# Antibody Fv variants against a bacterial tetratricopeptide repeat protein

The binder covers a largely helical surface near the C-terminal end of a bacterial tetratricopeptide repeat protein. One helix there is rich in acidic side chains, while the next presents basic and hydrophobic ones. The structures and binding outcomes described here are all computed predictions, with no affinity measurements behind them.

Target sequence: MIKTDPENALFHYMLGLEYLKAEHSGKAVEPLRESIRIKPDYSAAYRELGKALEKEEQTSEAIEIYEKGIDVAEEQGDLQTAKEMRVFVKRLHKK

Starting Fv sequence: VH: EVQLVQSGPELKKPGASVKVSCKASGYTYKYYRVNWVRQAPGQGLEWMGWIRTHRGKPTYADDFKGRFVFSLDTSVSTAYLQISSLKAEDTAVYYCERLIVYSNWGQGTLVTVSS VL: DIQVTQSPSSLSASVGDRVTITCITSTDINFEINWYQQKPGKVPKLLISGNDDLEPGVPSRFSGSGSGTDFTLTISSLQPEDVATYYCLQFGVGSSTFGQGTKVEIK

Co-folded model of the target and the binder:
């Protein structure tokens, strides 16, 4: 099911996502950063990292990660993920 | 605080070249595009294109494919616009802009091309 | 490239008047519109991002609306400090395009 290859971006993404589902947002941050390091064009990983940072009250970093994620998602043609992150950035900017 | 600081005004003769710089600070440079925008005297804003800072990959608007070159020095968070074979109609203020959702502008660089 | 038609090219109105500026895009492909204000001799300033999201510090008399291909900037009660040229910017995947601008003056 989950590969044990530490260079597998999907493995790290899924680990981060499981931490988020378990309400352990602080623990999700590093796996999601690692997913992005391995696969810099992995749009979904930016979205989930932004959510983790948001929950950790690191709003400035979350905004930057979401904006990077928008750029990545648009370049990859993943317009749905880009639209989601645009909404998130607008919400955070109002705070 | 996000800042984009551009190089000073330039006075050039036709046929020369110019290189405008745009130094960024206050944000994670590799995460953002840098847009270039031109405004000739008395005219509106024209989008020239952008460069992605993580790859150094430029995209040019149709009217700016040719003599206009975007480049980067990421070690100092600086974008460059180089214009070769300058013509009188290149006289304009050139702006850099950080834009994904929200925008931040450089102060503009006046390039004057006159004989 | 996406075509953007901004109207009117200029307008003159009295203090307190409602002012409406329109941008129409040639296609509806998940594009968002930013609105910029540029006063003479100044750099452009973002007023509204993403069609309708007012930038911090921008007076609430400014508003944006629209969807699809038709977008509007409204100044509900024009003030002397609103004399400027206003631009819409469509931006999306691969390209961006400014409208030609609307010069707003006081009668």
């Amino acid at each position: 099911m989950i590969k044990t290859d530490p260079e597998n971006a999907l493995f790290h993404y899924m680990l981060g996502l499981e931490y988020l589902k378990a309400e352990h947002s602080g623990k999700a941050v590093e796996p999601l950063r690692e997913s992005i390091r391995i696969k810099p064009d992995y749009s979904a990983a930016y979205r989930e990292l932004g959510k983790a940072l948001e929950k950790e009250e690191q709003t400035s970093e979350a905004i930057e990660i979401y904006e990077k994620g928008i750029d990545v998602a648009e370049e990859q043609g993943d317009l749905q993920t880009a639209k989601e992150m645009r909404v998130f950035v607008k919400r955070l900017h109002k705070k | 605080e996000v800042q984009l600081v551009q190089s000073g005004p330039e006075l050039k003769k036709p046929g020369a070249s110019v290189k405008v710089s745009c130094k960024a600070s206050g944000y994670t440079y590799k995460y953002y595009r840098v847009n270039w925008v031109r405004q000739a005297p008395g005219q509106g804003l024209e989008w020239m294109g952008w460069i992605r800072t993580h790859r150094g990959k430029p995209t040019y608007a149709d009217d700016f494919k040719g003599r206009f070159v975007f480049s980067l020095d990421t070690s100092v968070s600086t974008a460059y616009l180089q214009i070769s074979s300058l013509k009188a109609e290149d006289t304009a203020v050139y702006y850099c802009e950080r834009l994904i959702v929200y925008s931040n502008w450089g102060q503009g660089t006046l390039v004057t091309v006159s004989s | 490239d996406i075509q953007v038609t901004q109207s009117p090219s200029s307008l003159s109105a009295s203090v307190g008047d409602r002012v409406t500026i329109t941008c129409i895009t040639s296609t509806d492909i998940n594009f968002e519109i930013n609105w910029y204000q540029q006063k003479p001799g100044k750099v452009p300033k973002l007023l509204i991002s993403g069609n309708d999201d007012l930038e911090p510090g921008v007076p609430s008399r400014f508003s944006g609306s629209g969807s699809g291909t038709d977008f509007t900037l409204t100044i509900s009660s024009l003030q002397p400090e609103d004399v400027a040229t206003y631009y819409c910017l469509q931006f999306g995947v691969g390209s961006s395009t400014f409208g030609q601008g609307t010069k707003v003056e006081i009668k």

Numbering is sequential along each chain. Binder residues are labelled heavy or light, and all others belong to the target.

In the starting model, heavy Arg33, Arg52 and Arg55 form salt bridges within the acidic cluster of Asp71, Glu74 and Glu75, and heavy Tyr31 rests on Lys68. In CDR-H3, heavy Ile100 lies against Glu67, Ile70 and Asp71, heavy Val101 against Val89 and Lys90, and heavy Tyr102 against Lys90 and His93. Each variant is built on and compared with the parent, the best design up to that point.

## Heavy H54R

Heavy H54R is predicted to benefit binding relative to the starting design. In CDR-H2, heavy His54 only grazes Lys68, Asp71 and Glu75. The arginine packs against Lys68, Asp71 and Val72 and forms salt bridges with Asp71 and Glu75, so its longer reach and stable positive charge probably account for the gain. This variant becomes the parent.

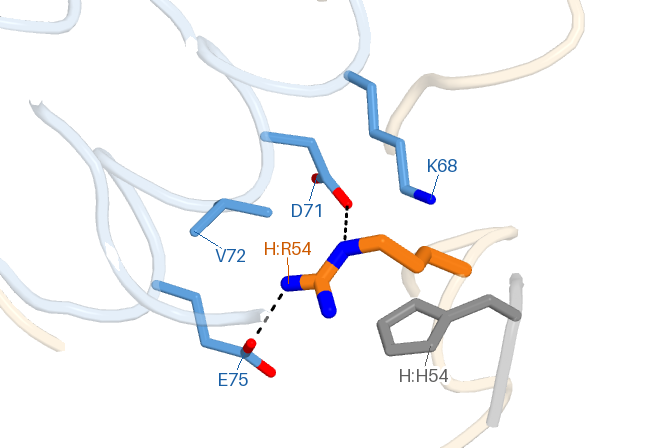
Heavy H54R near Lys68, Asp71, Val72 and Glu75, with the old binder laid onto the new pose (old side chain gray, new one orange, target residues blue). Each close-up shows one of several predicted models, with close polar atoms joined by dashes; the text follows the consensus of the predictions, so the two can differ.

## Heavy R54G/light G92A

With heavy R54G/light G92A, the modelled interaction is strongly disfavoured. Glycine removes the side chain that pairs with Asp71 and Glu75, whereas light Gly92 in CDR-L3 has no persistent contact to lose. The variant cannot be placed reliably on the target. Loss of the arginine is a plausible cause, though this pair does not isolate it.

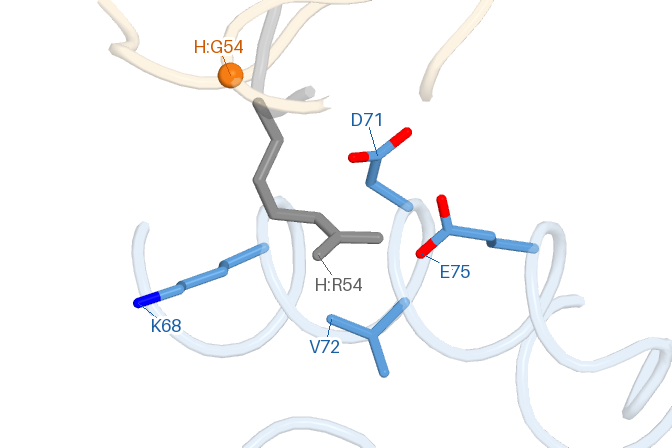
Heavy R54G near Lys68, Asp71, Val72 and Glu75, with the variant laid onto the parent's pose.

## Heavy R55T/light S95G

The heavy R55T/light S95G variant has a tighter predicted grip than the parent. In CDR-H2, heavy Arg55 forms a salt bridge with Glu75, which threonine merely brushes. Light position 95 in CDR-L3 makes no lasting contact either way, but light Asn30 gains a hydrogen bond to the Gly77 backbone. The bridge is evidently dispensable here, although neither change can be credited alone. Both are carried forward in the new parent.

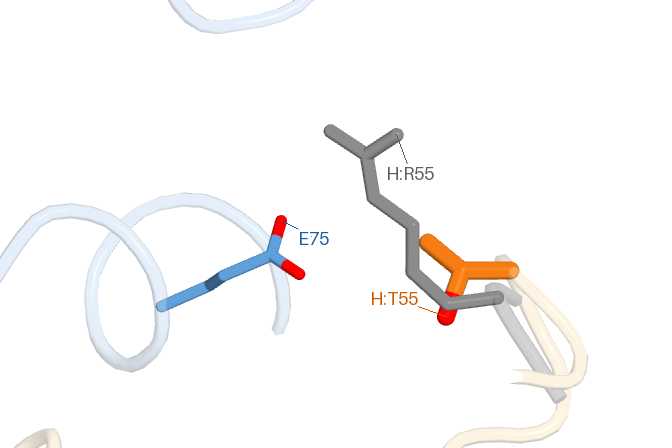
Heavy R55T beside Glu75.

## Heavy R52M/light G50R

For heavy R52M/light G50R, computed binding falls sharply. In the parent, heavy Arg52 in CDR-H2 bonds to both the carboxylate and the backbone of Asp71 and packs against Glu75. Light Gly50 in CDR-L2 makes a backbone hydrogen bond to Lys83. No dependable pose emerges for the variant. Methionine cannot form a salt bridge, and the new arginine may crowd or repel the basic helix, so either could contribute.

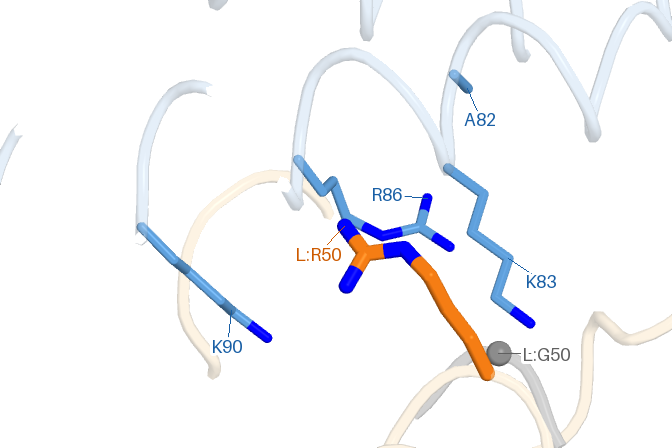
Light G50R near Ala82, Lys83, Arg86 and Lys90, with the variant laid onto the parent's pose.

## Heavy R52Y

Heavy R52Y is likely to be highly detrimental to binding. Tyrosine packs against Asp71 and Glu75 but loses the arginine's salt bridge and its hydrogen bond to the Asp71 backbone. Heavy Arg54 also stops packing against Asp71. This suggests that the site needs charged hydrogen-bond donors, and that aromatic bulk is no substitute.

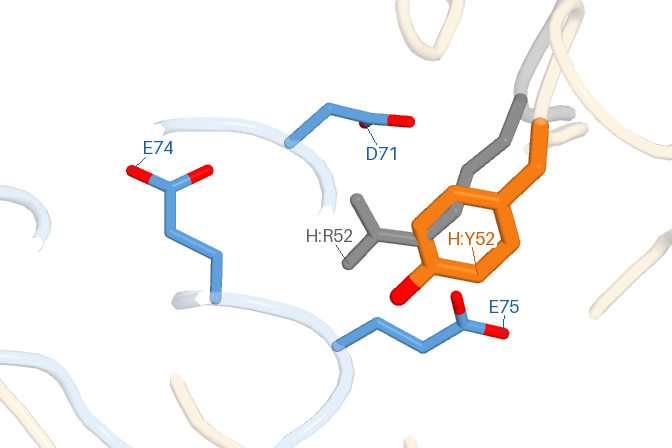
Heavy R52Y among Asp71, Glu74 and Glu75.

## Heavy Y29N/heavy R52E

Under heavy Y29N/heavy R52E, interaction with the target is predicted to be much less favourable. Heavy Tyr29 in CDR-H1 has no stable target contact in the parent, while heavy Arg52 pairs with Asp71. The variant's placement is uncertain. A glutamate facing the acidic cluster would exchange attraction for repulsion, though an effect of the asparagine on loop shape cannot be excluded.

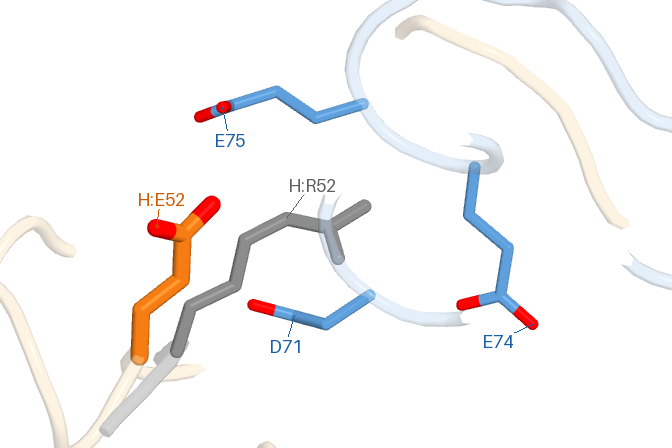
Heavy R52E near Asp71, Glu74 and Glu75, with the variant laid onto the parent's pose.

## Light E32D

Light E32D is expected to hold the target more loosely than the parent does. In CDR-L1, light Glu32 packs against Leu79 and forms a salt bridge with Arg86, and the shorter aspartate keeps only the packing. Heavy Ile100 gains a backbone hydrogen bond to Arg86, but heavy Arg33 now sits near that like-charged residue, and light Asn30 loses its bond to Gly77. The penalty may come from this wider rearrangement.

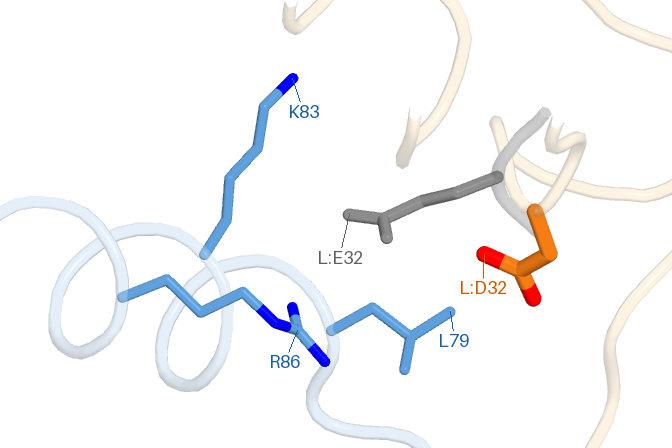
Light E32D near Leu79, Lys83 and Arg86.

## Heavy R54K/light E32F

The predicted effect of heavy R54K/light E32F is a large decrease in binding. In the parent these positions form salt bridges with the acidic cluster and Arg86, respectively, but no reliable pose is available for the variant. Lysine keeps the charge without arginine's broad hydrogen-bonding group, and phenylalanine adds bulk beside Leu79. Their contributions cannot be separated.

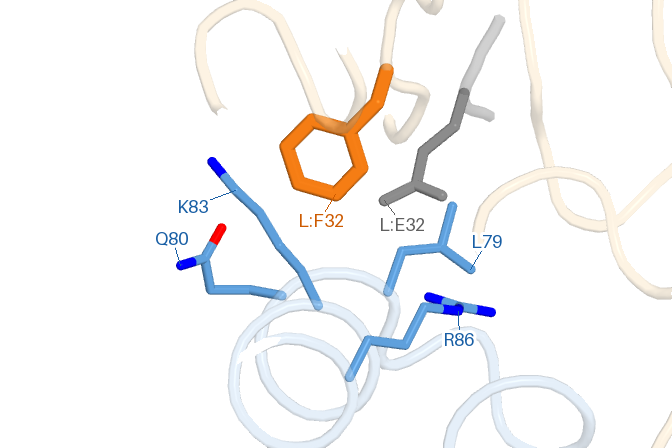
Light E32F near Leu79, Gln80, Lys83 and Arg86.

## Heavy K30D/heavy Y102N

Heavy K30D/heavy Y102N is likely to harm binding substantially. Heavy Lys30 in CDR-H1 lightly touches Glu64, while heavy Tyr102 packs against Lys90 and His93 and hydrogen-bonds to the latter. Neither replacement stays in contact, and light Asn30 loses its bond to Gly77. Asparagine is probably too small to span the tyrosine's site, and aspartate may also be repelled by Glu64.

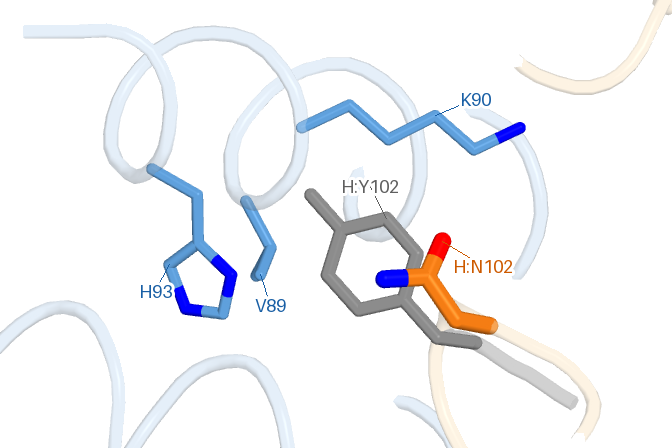
Heavy Y102N near Val89, Lys90 and His93.

## Heavy R54E/light D53Y

With heavy R54E/light D53Y, the computed interaction is heavily disfavoured. Heavy Glu54 finds a salt bridge with Lys68, but sits close to the like-charged Asp71 and loses the arginine's pairings. In CDR-L2, light Tyr53 trades the aspartate's salt bridge with Lys90 for packing against Val87 and Lys90. Heavy Tyr32 and Arg33 gain contacts with Glu67 and Asp71, respectively, while heavy Arg52 loses its bond to the Asp71 backbone. Poorer charge matching at either changed site could be responsible.

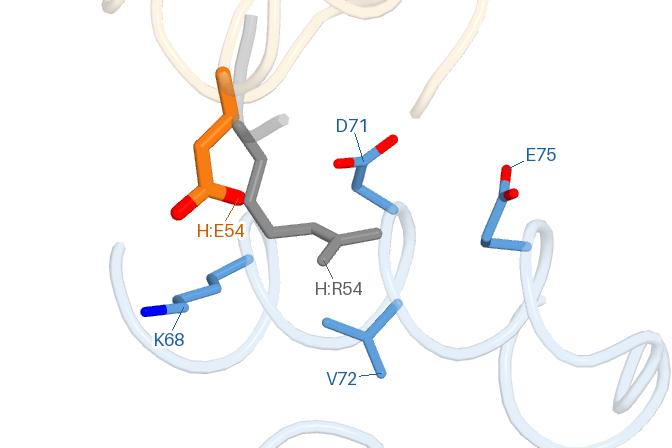
Heavy R54E among Lys68, Asp71, Val72 and Glu75.

## Heavy R52Y/light N30V

The modelled grip of heavy R52Y/light N30V is far looser than the parent's. Here the tyrosine packs against Asp71 and Glu74 and hydrogen-bonds to Glu74, but again lacks the arginine's bonds to Asp71. Light Val30 in CDR-L1 gives up the asparagine's hydrogen bond to Gly77. Heavy R52Y is very costly alone, so the valine's own effect remains unclear.

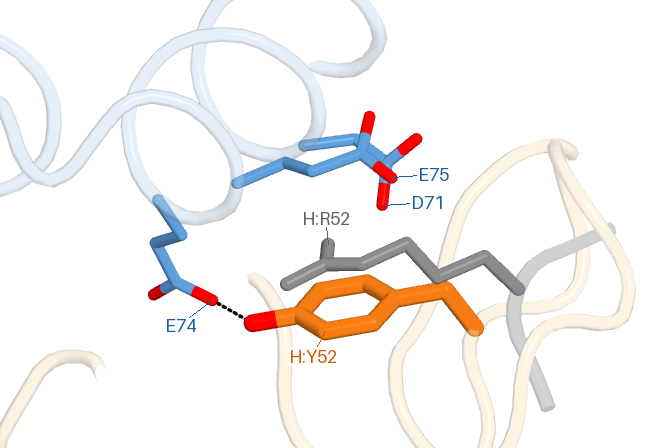
Heavy R52Y beside Asp71, Glu74 and Glu75.

## Heavy R54K/heavy V101F

For heavy R54K/heavy V101F, predicted binding drops steeply. The parent's heavy Arg54 engages Asp71, Val72 and Glu75, and its heavy Val101 fits against Val89 and Lys90. The variant has no trustworthy pose. Phenylalanine may overfill the valine's site, but lysine is common to this loss and an earlier one, and neither change is tested alone.

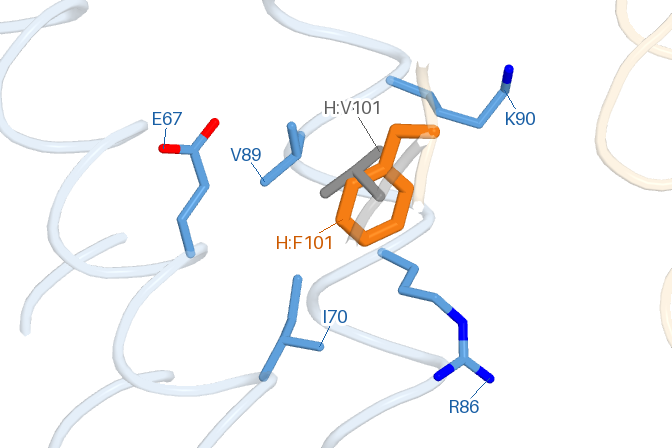
Heavy V101F near Glu67, Ile70, Arg86, Val89 and Lys90.

## Light E32T

Light E32T is likely to be roughly neutral for binding. Threonine keeps the packing against Leu79 and loses the salt bridge with Arg86. That residue gains packing from heavy Val101 and a backbone hydrogen bond from heavy Ile100, while light Asn30 replaces light Val93 in packing against Gly77. Since aspartate also loses the bridge but fares worse, the bridge alone cannot explain the outcomes at this position. The parent is retained.

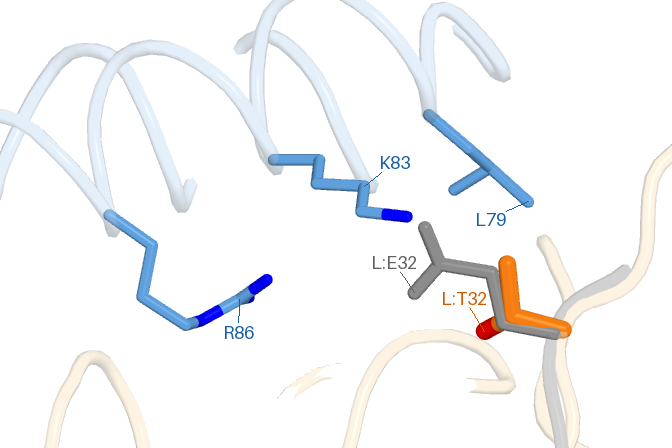
Light E32T near Leu79, Lys83 and Arg86.

## Heavy R54G

Under heavy R54G alone, interaction with the target is predicted to be strongly disfavoured. Glycine keeps none of the arginine's contacts with Asp71, Val72 and Glu75. Heavy Tyr32, Arg33 and Arg52 pick up polar contacts on the acidic helix, but light Asn30, Glu32 and Gly50 lose their bonds to Gly77, Arg86 and Lys83, respectively. The arginine thus appears to help seat the whole Fv.

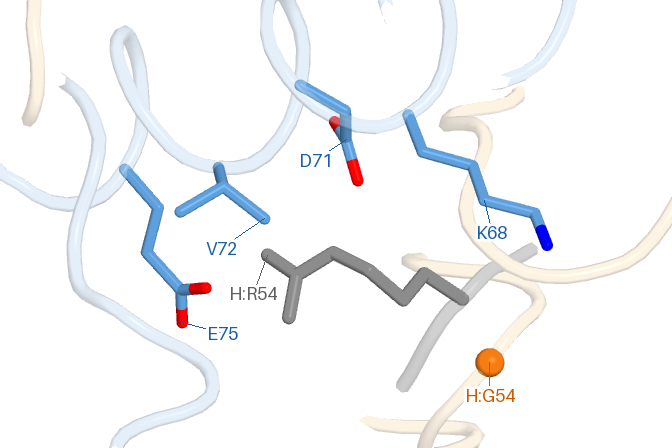
Heavy R54G near Lys68, Asp71, Val72 and Glu75.

## Heavy Y31Q/light E32D

Heavy Y31Q/light E32D is expected to grip the target much more weakly than the parent. In CDR-H1, heavy Tyr31 lies against Glu67 and Lys68, and light Glu32 meets Leu79 and Arg86. The variant cannot be positioned with confidence. Light E32D alone carries a smaller penalty, which suggests that losing the broad aromatic ring adds to the cost.

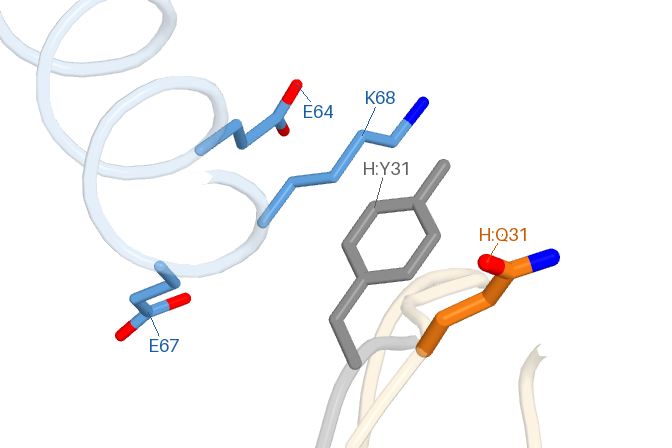
Heavy Y31Q near Glu64, Glu67 and Lys68.

## Heavy R33K/light G50T

The computed result for heavy R33K/light G50T is a large loss of binding. In the parent, heavy Arg33 in CDR-H1 pairs with Glu74, and the light Gly50 backbone bonds to Lys83. The variant's binding mode is unresolved. Lysine may miss the arginine's geometry, or threonine may obstruct the close approach that glycine permits.

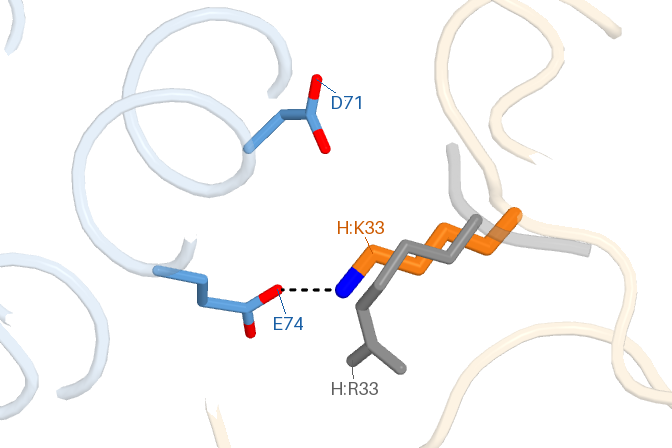
Heavy R33K beside Asp71 and Glu74.

## Heavy K30H

Heavy K30H is predicted to be very detrimental to binding. The lysine's marginal contact with Glu64 disappears, and heavy Arg54 no longer packs against Asp71. Weaker attraction to the acidic helix may play a part, but these small contact differences do not explain so large an effect.

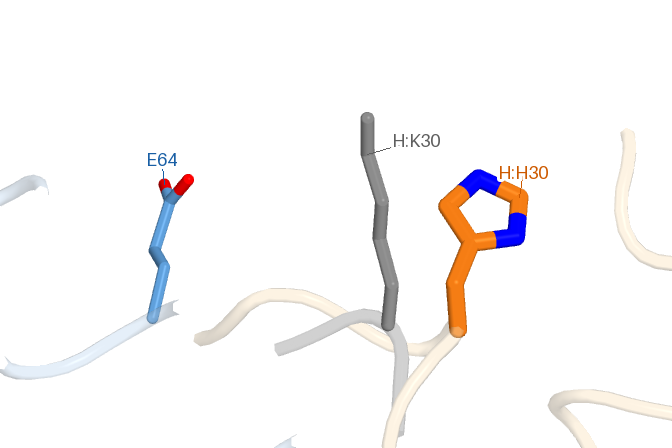
Heavy K30H near Glu64.

## Heavy G56L/light V93S

With heavy G56L/light V93S, the modelled interaction is favoured over the parent's. Heavy position 56 in CDR-H2 makes no sustained target contact as glycine or leucine. In CDR-L3, light Val93 packs against Gly77, whereas the serine lies against Glu75, and light Asp53 loses its salt bridge with Lys90. The contacts offer no clear reason for the gain, and neither change is isolated. Both are kept.

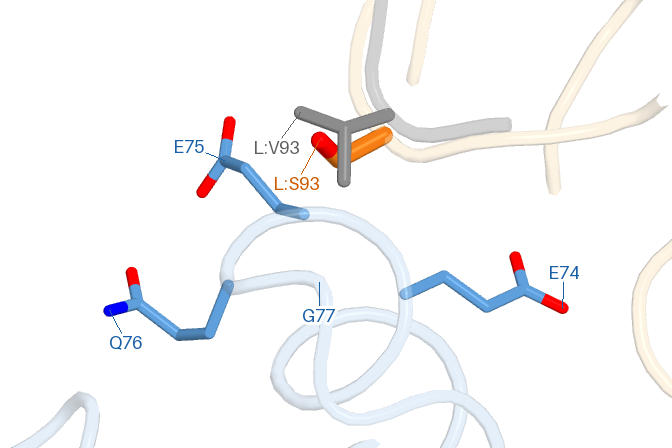
Light V93S near Glu74, Glu75, Gln76 and Gly77.

## What the target wants from a binder

The best design overall combines heavy H54R/R55T/G56L with light V93S/S95G. It is predicted to bind far better than the starting Fv, and its interface is modelled with confidence.

Final Fv sequence: VH: EVQLVQSGPELKKPGASVKVSCKASGYTYKYYRVNWVRQAPGQGLEWMGWIRTRTLKPTYADDFKGRFVFSLDTSVSTAYLQISSLKAEDTAVYYCERLIVYSNWGQGTLVTVSS VL: DIQVTQSPSSLSASVGDRVTITCITSTDINFEINWYQQKPGKVPKLLISGNDDLEPGVPSRFSGSGSGTDFTLTISSLQPEDVATYYCLQFGSGGSTFGQGTKVEIK

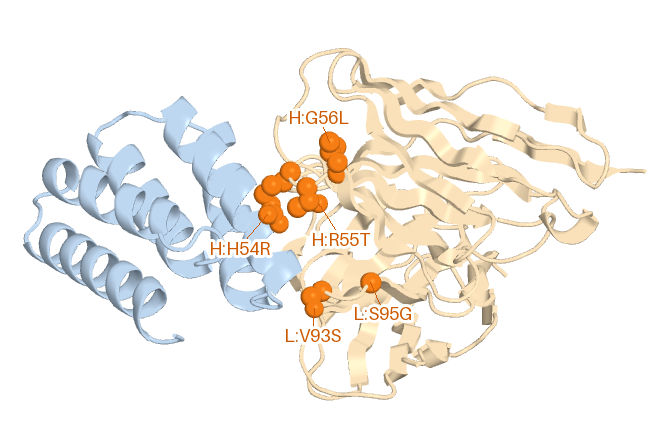
The whole final complex, with the target in pale blue, the binder in pale orange and side chains that differ from the start as orange spheres.

Above all, the predictions favour arginine at heavy positions 52 and 54, facing Asp71, Glu74 and Glu75. Single changes support both. Positive charge is not needed throughout the loop, since heavy position 55 accepts threonine. Heavy Lys30, which pairs with Glu64 in the final model, is also worth keeping, as is heavy Arg33 against Glu74 on less direct evidence.

Around these charges, the models favour aromatic rings at heavy 31, over Glu67 and Lys68, and at heavy 102, over Lys90 and His93. Branched aliphatic side chains at heavy 100 and 101 cover Ile70 and Val89. Support here comes from contacts and, apart from heavy 100, paired changes.

The light chain meets the basic helix with acidic residues: in the final model, light Glu32 pairs with Arg86, light Asp52 with Lys83 and light Glu55 with Lys90. Light Phe91 packs against Glu74 and Leu79, and light Gly50 offers its backbone to Lys83. Light position 32 tolerates threonine but fares worse with aspartate.

The predictions argue against neutral or acidic replacements for heavy Arg52 and Arg54. More tentatively, they discourage lysine in place of the interface arginines, added bulk at heavy 101 or light 50, and loss of the tyrosine rings at heavy 31 and 102.